Student: Which surface does this 63-residue minibinder cover on its target, the archease-like protein from Parabasalia?

The target sequence is: MYTEAKWEFIDHPADIQLHAWGPQPDVTLEQLGKAFFEVMFETDNFKEETTHSISVKGKDAQNLLYNFLDEWLYVFDAEDFVATRIKVTKCDFVNLEIEATGYGELFDMKKHADFRRTEVKAITYASMKVDTTPGASEFYVILDL

The starting binder is: RSLEEIAEDELRRVAAANPDFRDMEFTPDDIEEFRRLVRKKGGRVDENLFLRFLRHADRRRNQ

Tutor: Its second and third helices lie across an acidic target helix bearing D70, E71, Y74 and D77, and its tail reaches a neighboring strand. All structures and binding outcomes here come from computation, not measurement. Each candidate is built on and compared with the template, the best design so far.

Student: What do the replacements L37F and K40G do in helix 2?

Tutor: They are predicted to weaken binding greatly. F37 reaches target Y74 and A78, but glycine gives up the lysine's salt bridge with target D80 and hydrogen bond to the D77 backbone. Binder F53 also loses its contact with target Y74. Either replacement could be responsible.

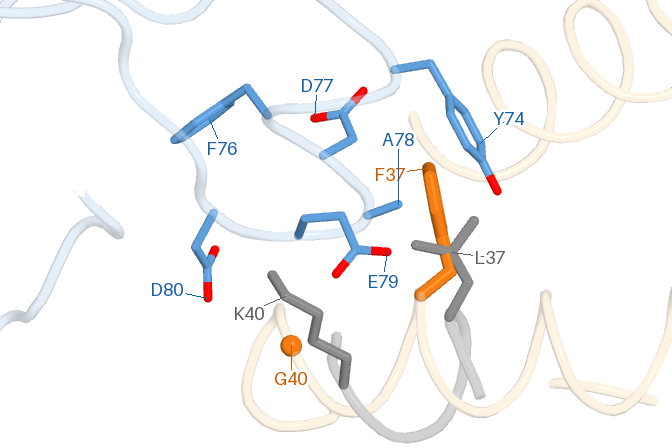
L37F and K40G beside target Y74, D77 and D80, with old side chains gray, new ones orange and target residues blue. Only one of the repeated predictions is pictured each time, with dashes for its possible hydrogen bonds; some don't hold up in repeat predictions, and the text doesn't count them.

Student: How about L49R, R55Q and Q63M?

Tutor: Predicted binding is much weaker. In the template, L49 rests against target D77, R55 pairs with target D70, and Q63 hydrogen-bonds to the backbone of target S55. The candidate has no reliable placement, so its new contacts are unknown.

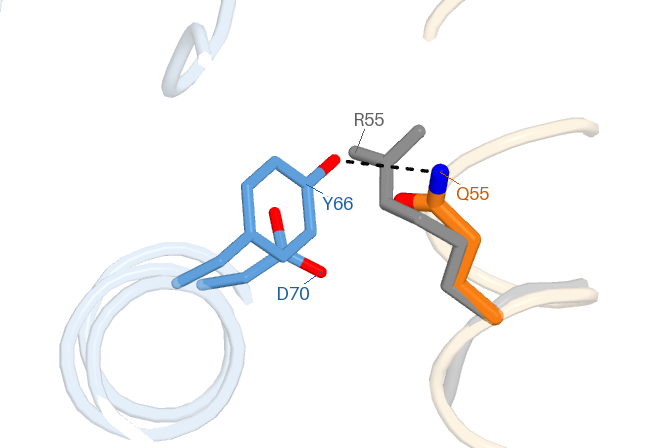
R55Q with target Y66 and D70.

Student: And L3P, K41H and R61H?

Tutor: These are predicted to strengthen binding, and all three enter the template. H41 trades the lysine's salt bridge with target D77 for a hydrogen bond to that residue's backbone, while binder R36 loses its pairing with target E79. Positions 3 and 61 make no lasting contact, so the interface doesn't clearly explain the gain.

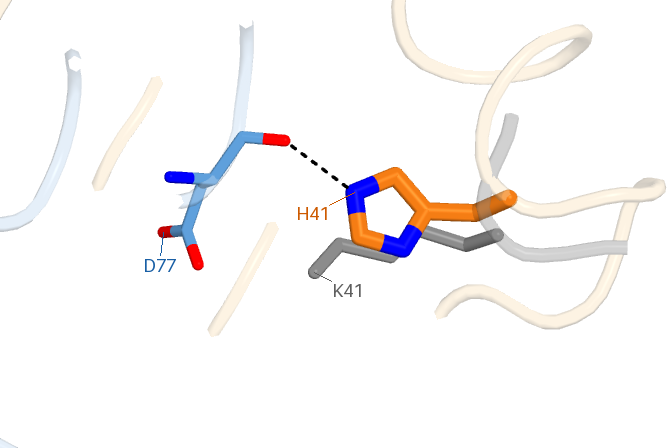
K41H next to target D77.

Student: What happens with E33I and L49Q?

Tutor: Binding is expected to weaken sharply, and no dependable pose emerges. Isoleucine cannot supply the hydrogen bond that E33 makes to target Y74, and glutamine puts a polar group where leucine meets target D77. Either may matter.

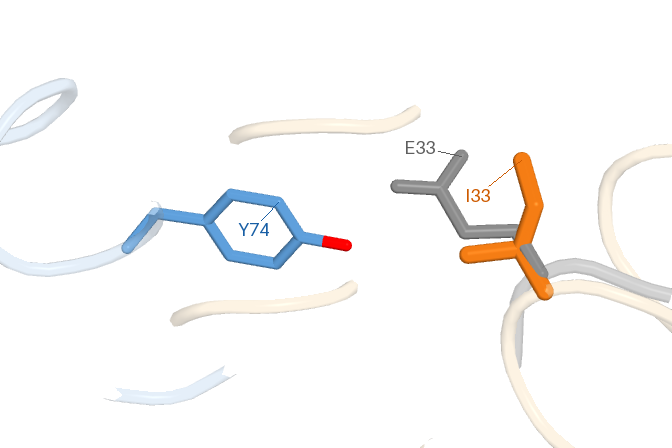
E33I alongside target Y74.

Student: What about K40R with R59F?

Tutor: The pair is predicted to weaken binding. R40 keeps the salt bridge to target D80, though its hydrogen bond moves from the backbone of D77 to that of A78. F59 touches target V56 but gives up the arginine's salt bridges with D70 and E71, and binder Q63 lets go of the target S55 backbone.

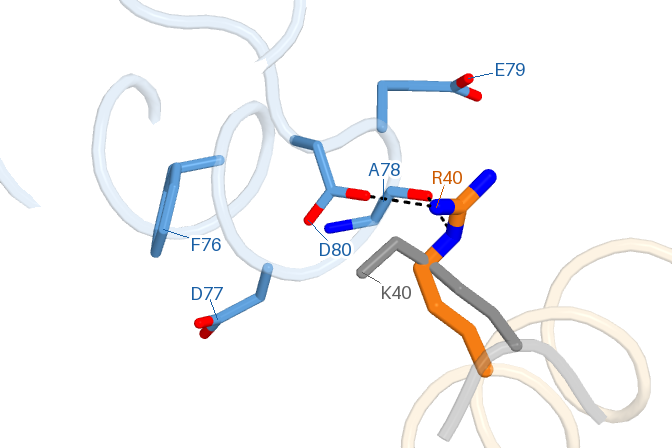
K40R near target D77, A78, E79 and D80.

Student: Suppose the replacements are N48A and R59Y.

Tutor: Modelled binding weakens greatly. Binder N48 only grazes target K121, whereas R59 engages target N67, D70 and E71. That makes the bulky tyrosine a plausible cause, but it isn't isolated, and the complex is too uncertain to interpret.

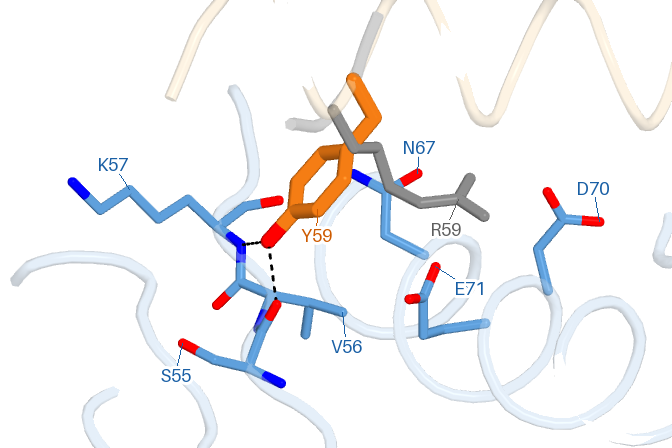
R59Y among target V56, N67, D70 and E71.

Student: How do R52Y and R55I fare?

Tutor: They are predicted to weaken binding severely, leaving no trustworthy arrangement. The template's R52 and R55 form salt bridges with target D77 and D70, respectively. Removing both positive charges probably spoils the match to this acidic helix.

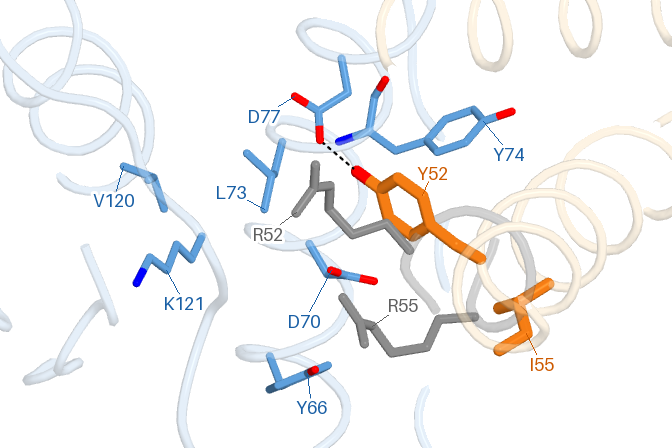
R52Y and R55I facing target Y66, D70, L73 and D77.

Student: And R55F together with R59K?

Tutor: A large weakening is predicted here too. Lysine preserves the charge at binder position 59, but phenylalanine can reproduce neither R55's salt bridge to target D70 nor its hydrogen bond to Y66. Where the new side chains would settle is unclear.

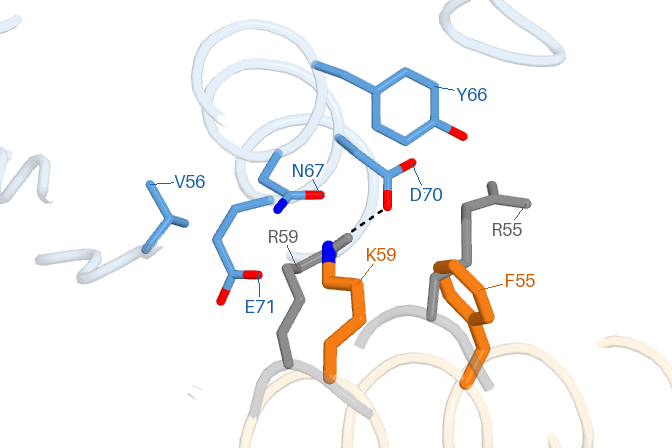
R55F and R59K with target Y66, N67, D70 and E71.

Student: What comes of E33N, H41A and L49I?

Tutor: Computed binding is far weaker. N33 merely brushes target Y74, where glutamate makes a hydrogen bond. A41 and I49 both lose their hold on target D77, although binder L37 gains contact there. Several modest contacts seem to matter collectively.

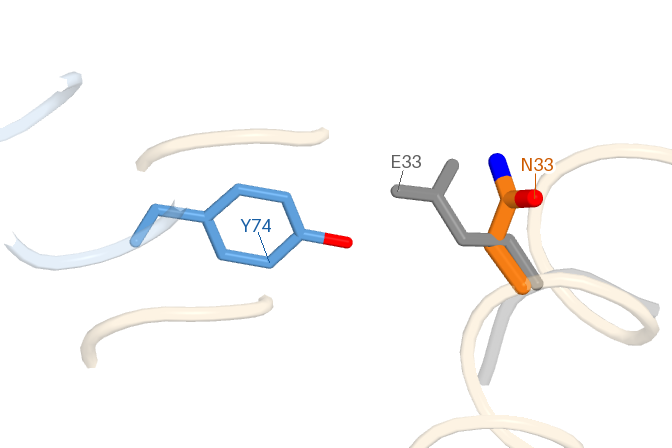
E33N beside target Y74.

Student: What if R52M is paired with R59E?

Tutor: That is predicted to weaken binding substantially, and the binder shifts. M52 lies against target L73, Y74 and D77 but cannot form a salt bridge. E59 leaves target D70 and E71 for the strand at S55 to K57, perhaps because like charges repel.

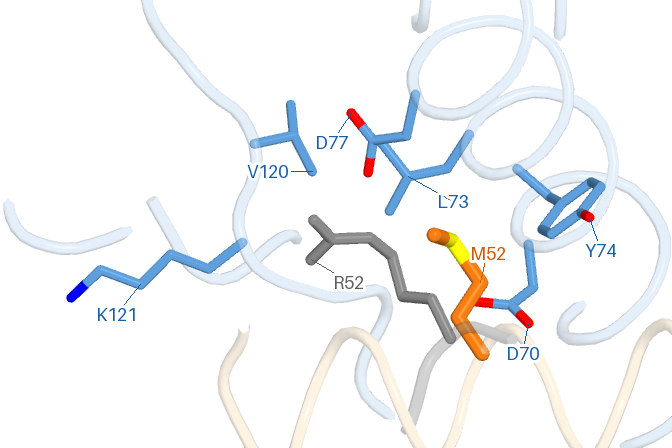
R52M near target L73, Y74, D77 and K121.

Student: How about E33W, K40R and H56F?

Tutor: Expected binding weakens greatly. The binder moves, with R40 reaching target E119 and W33 lying against target Y74 and A78. However, E33's hydrogen bond to target Y74 and H56's to target E71 both disappear. Added aromatic surface apparently fails to make up for the disrupted arrangement.

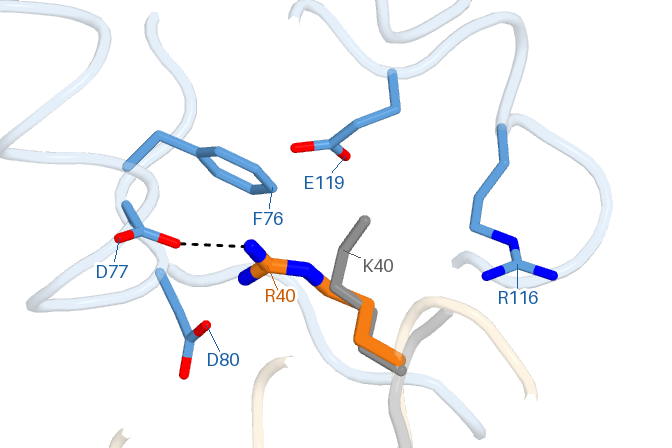
K40R with target F76, D77, D80, R116 and E119, the old binder overlaid on the new pose.

Student: What do R52T and F53V do?

Tutor: They weaken predicted binding. T52 touches target L73 and Y74 but lacks the arginine's salt bridge to D77 and hydrogen bond to the K121 backbone. V53 hardly reaches target Y74, which the phenylalanine leans on. Both side chains may be too short.

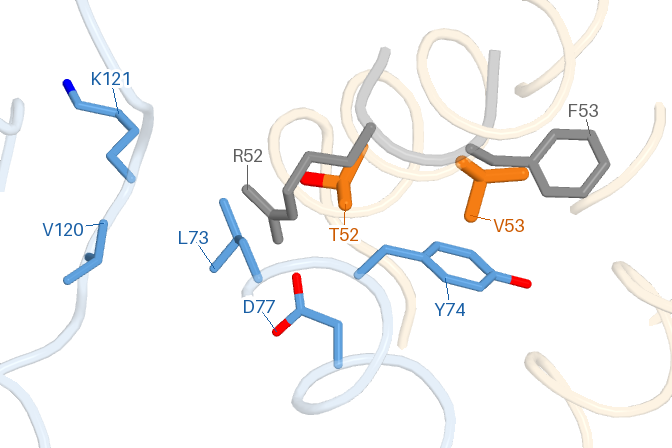
R52T and F53V opposite target L73, Y74, D77 and K121.

Student: And P3I, N48Q and R59H?

Tutor: Predicted binding is essentially unchanged, so the template stays. H59 loses the salt bridges to target D70 and E71 and sits against V56 and N67. Meanwhile binder R52 gains a pairing with target D70, and binder D20 with target K59, possibly compensating. I3 makes no steady contact, and Q48 only skims the target.

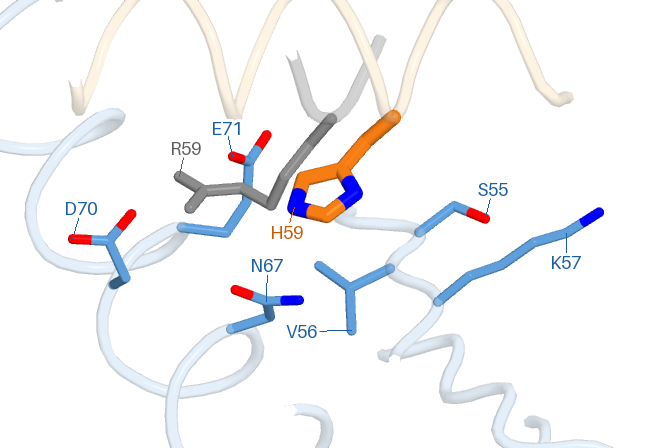
R59H among target V56, N67, D70 and E71.

Student: What is the effect of F53Y and Q63K?

Tutor: Binding is predicted to weaken sharply. Y53 still meets target Y74, while K63 loses the glutamine's hydrogen bond to the target S55 backbone. A positive charge near target K57 might be unfavorable, but these small contact changes don't account for so large a drop.

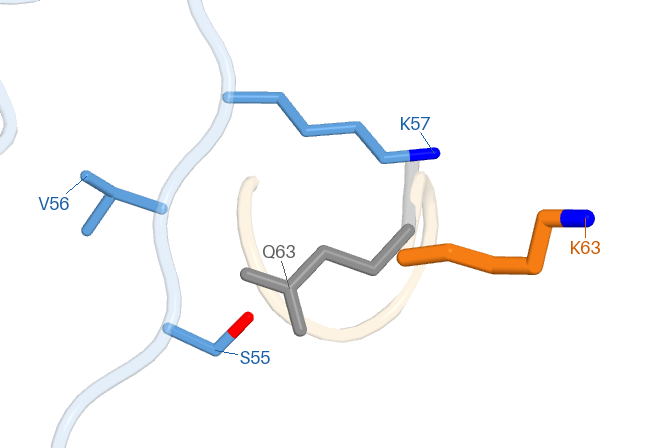
Q63K by target S55, V56 and K57.

Student: How does R52F with R59E compare?

Tutor: It is modelled to weaken binding greatly, with no convincing pose. The two arginines in the template pair with target D70, E71 and D77. An uncharged ring and another acid probably suit that negative surface poorly.

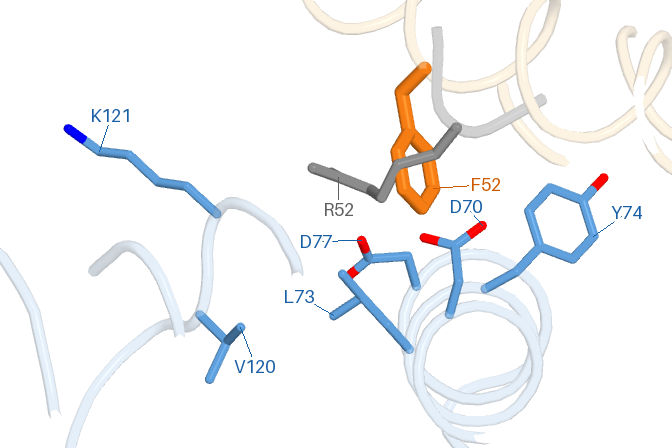
R52F with target D70, L73, Y74 and D77.

Student: What about N48Q and R59Q?

Tutor: Together they are predicted to strengthen binding, and both join the template. Q59 leaves the target's acids to rest on V56 and hydrogen-bond to the K57 backbone. Binder R52 adds a salt bridge to target D70, and binder D20 one to target K59. Those bridges and the peripheral Q48 also appear in the R59H candidate, so Q59's hydrogen bond, with Q63's retained one, may make the difference.

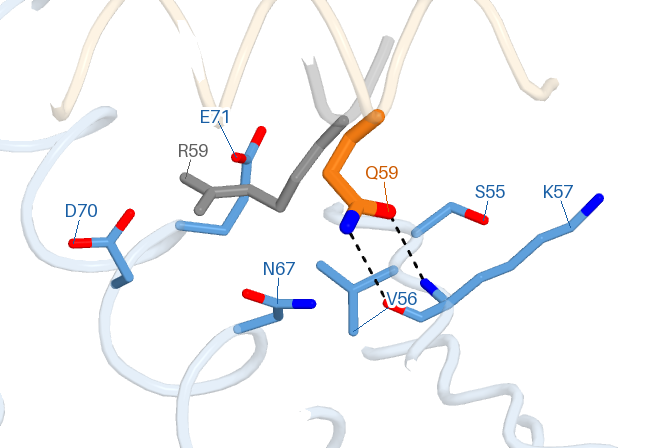
R59Q beside target V56, K57, D70 and E71.

Student: And L49F with R55E?

Tutor: The prediction is much weaker binding, without a reliable structure. E55 puts a negative charge where arginine pairs with target D70, which suggests repulsion. The larger F49 may also fit poorly where leucine touches target D77.

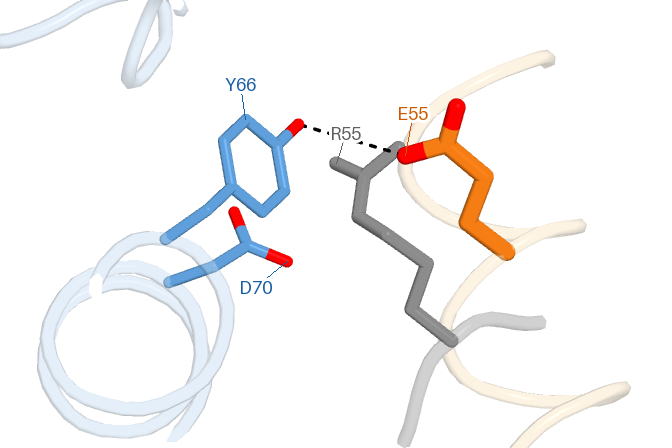
R55E next to target Y66 and D70.

Student: What happens with R44N and R60K?

Tutor: They are predicted to strengthen binding and are both kept. Neither binder position 44, in a loop, nor 60, in helix 3, touches the target consistently before or after, so the contacts offer no explanation.

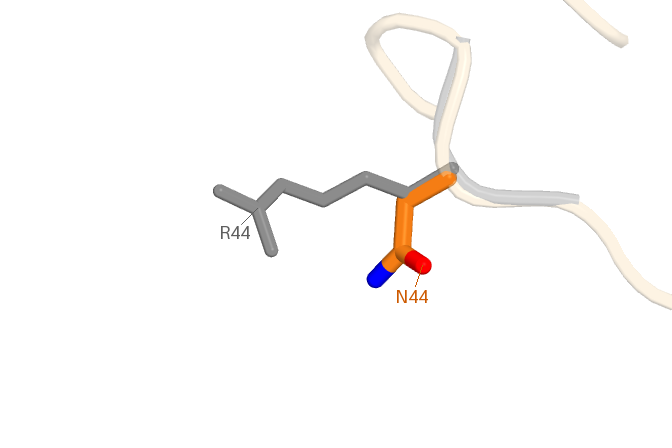
R44N, with no target residue near enough to draw.

Student: Which design is best overall?

Tutor: That last candidate, which carries L3P, K41H, R44N, N48Q, R59Q, R60K and R61H. Its interface is confidently modelled, and its predicted binding is far stronger than the starting binder's.

Its sequence is: RSPEEIAEDELRRVAAANPDFRDMEFTPDDIEEFRRLVRKHGGNVDEQLFLRFLRHADQKHNQ

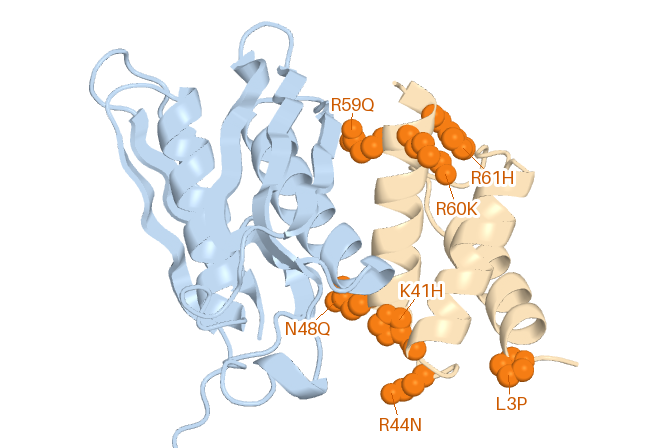
The final complex, with the target pale blue, the binder pale orange and side chains that differ from the start as orange spheres.

Student: So what does this target want from a binder?

Tutor: The predictions favor arginines at binder positions 52 and 55, facing target D70 and D77. Around target Y74 they favor a hydrogen-bonding E33, an aromatic F53, and H56, which also bonds to target E71. Binder L37 and L49 supply nonpolar contact with target D77, while K40 and H41 hydrogen-bond to its backbone and K40 pairs with target D80. Along the target strand, glutamines at binder positions 59 and 63 provide hydrogen bonds to the backbone, so not every salt bridge needs preserving.

The predictions disfavor removing the central arginines, putting acids at 55 or 59, placing phenylalanine or tyrosine at 59, and shortening the side chains around target Y74 and D77. Because the replacements all come in groups, these preferences for individual positions remain inferences.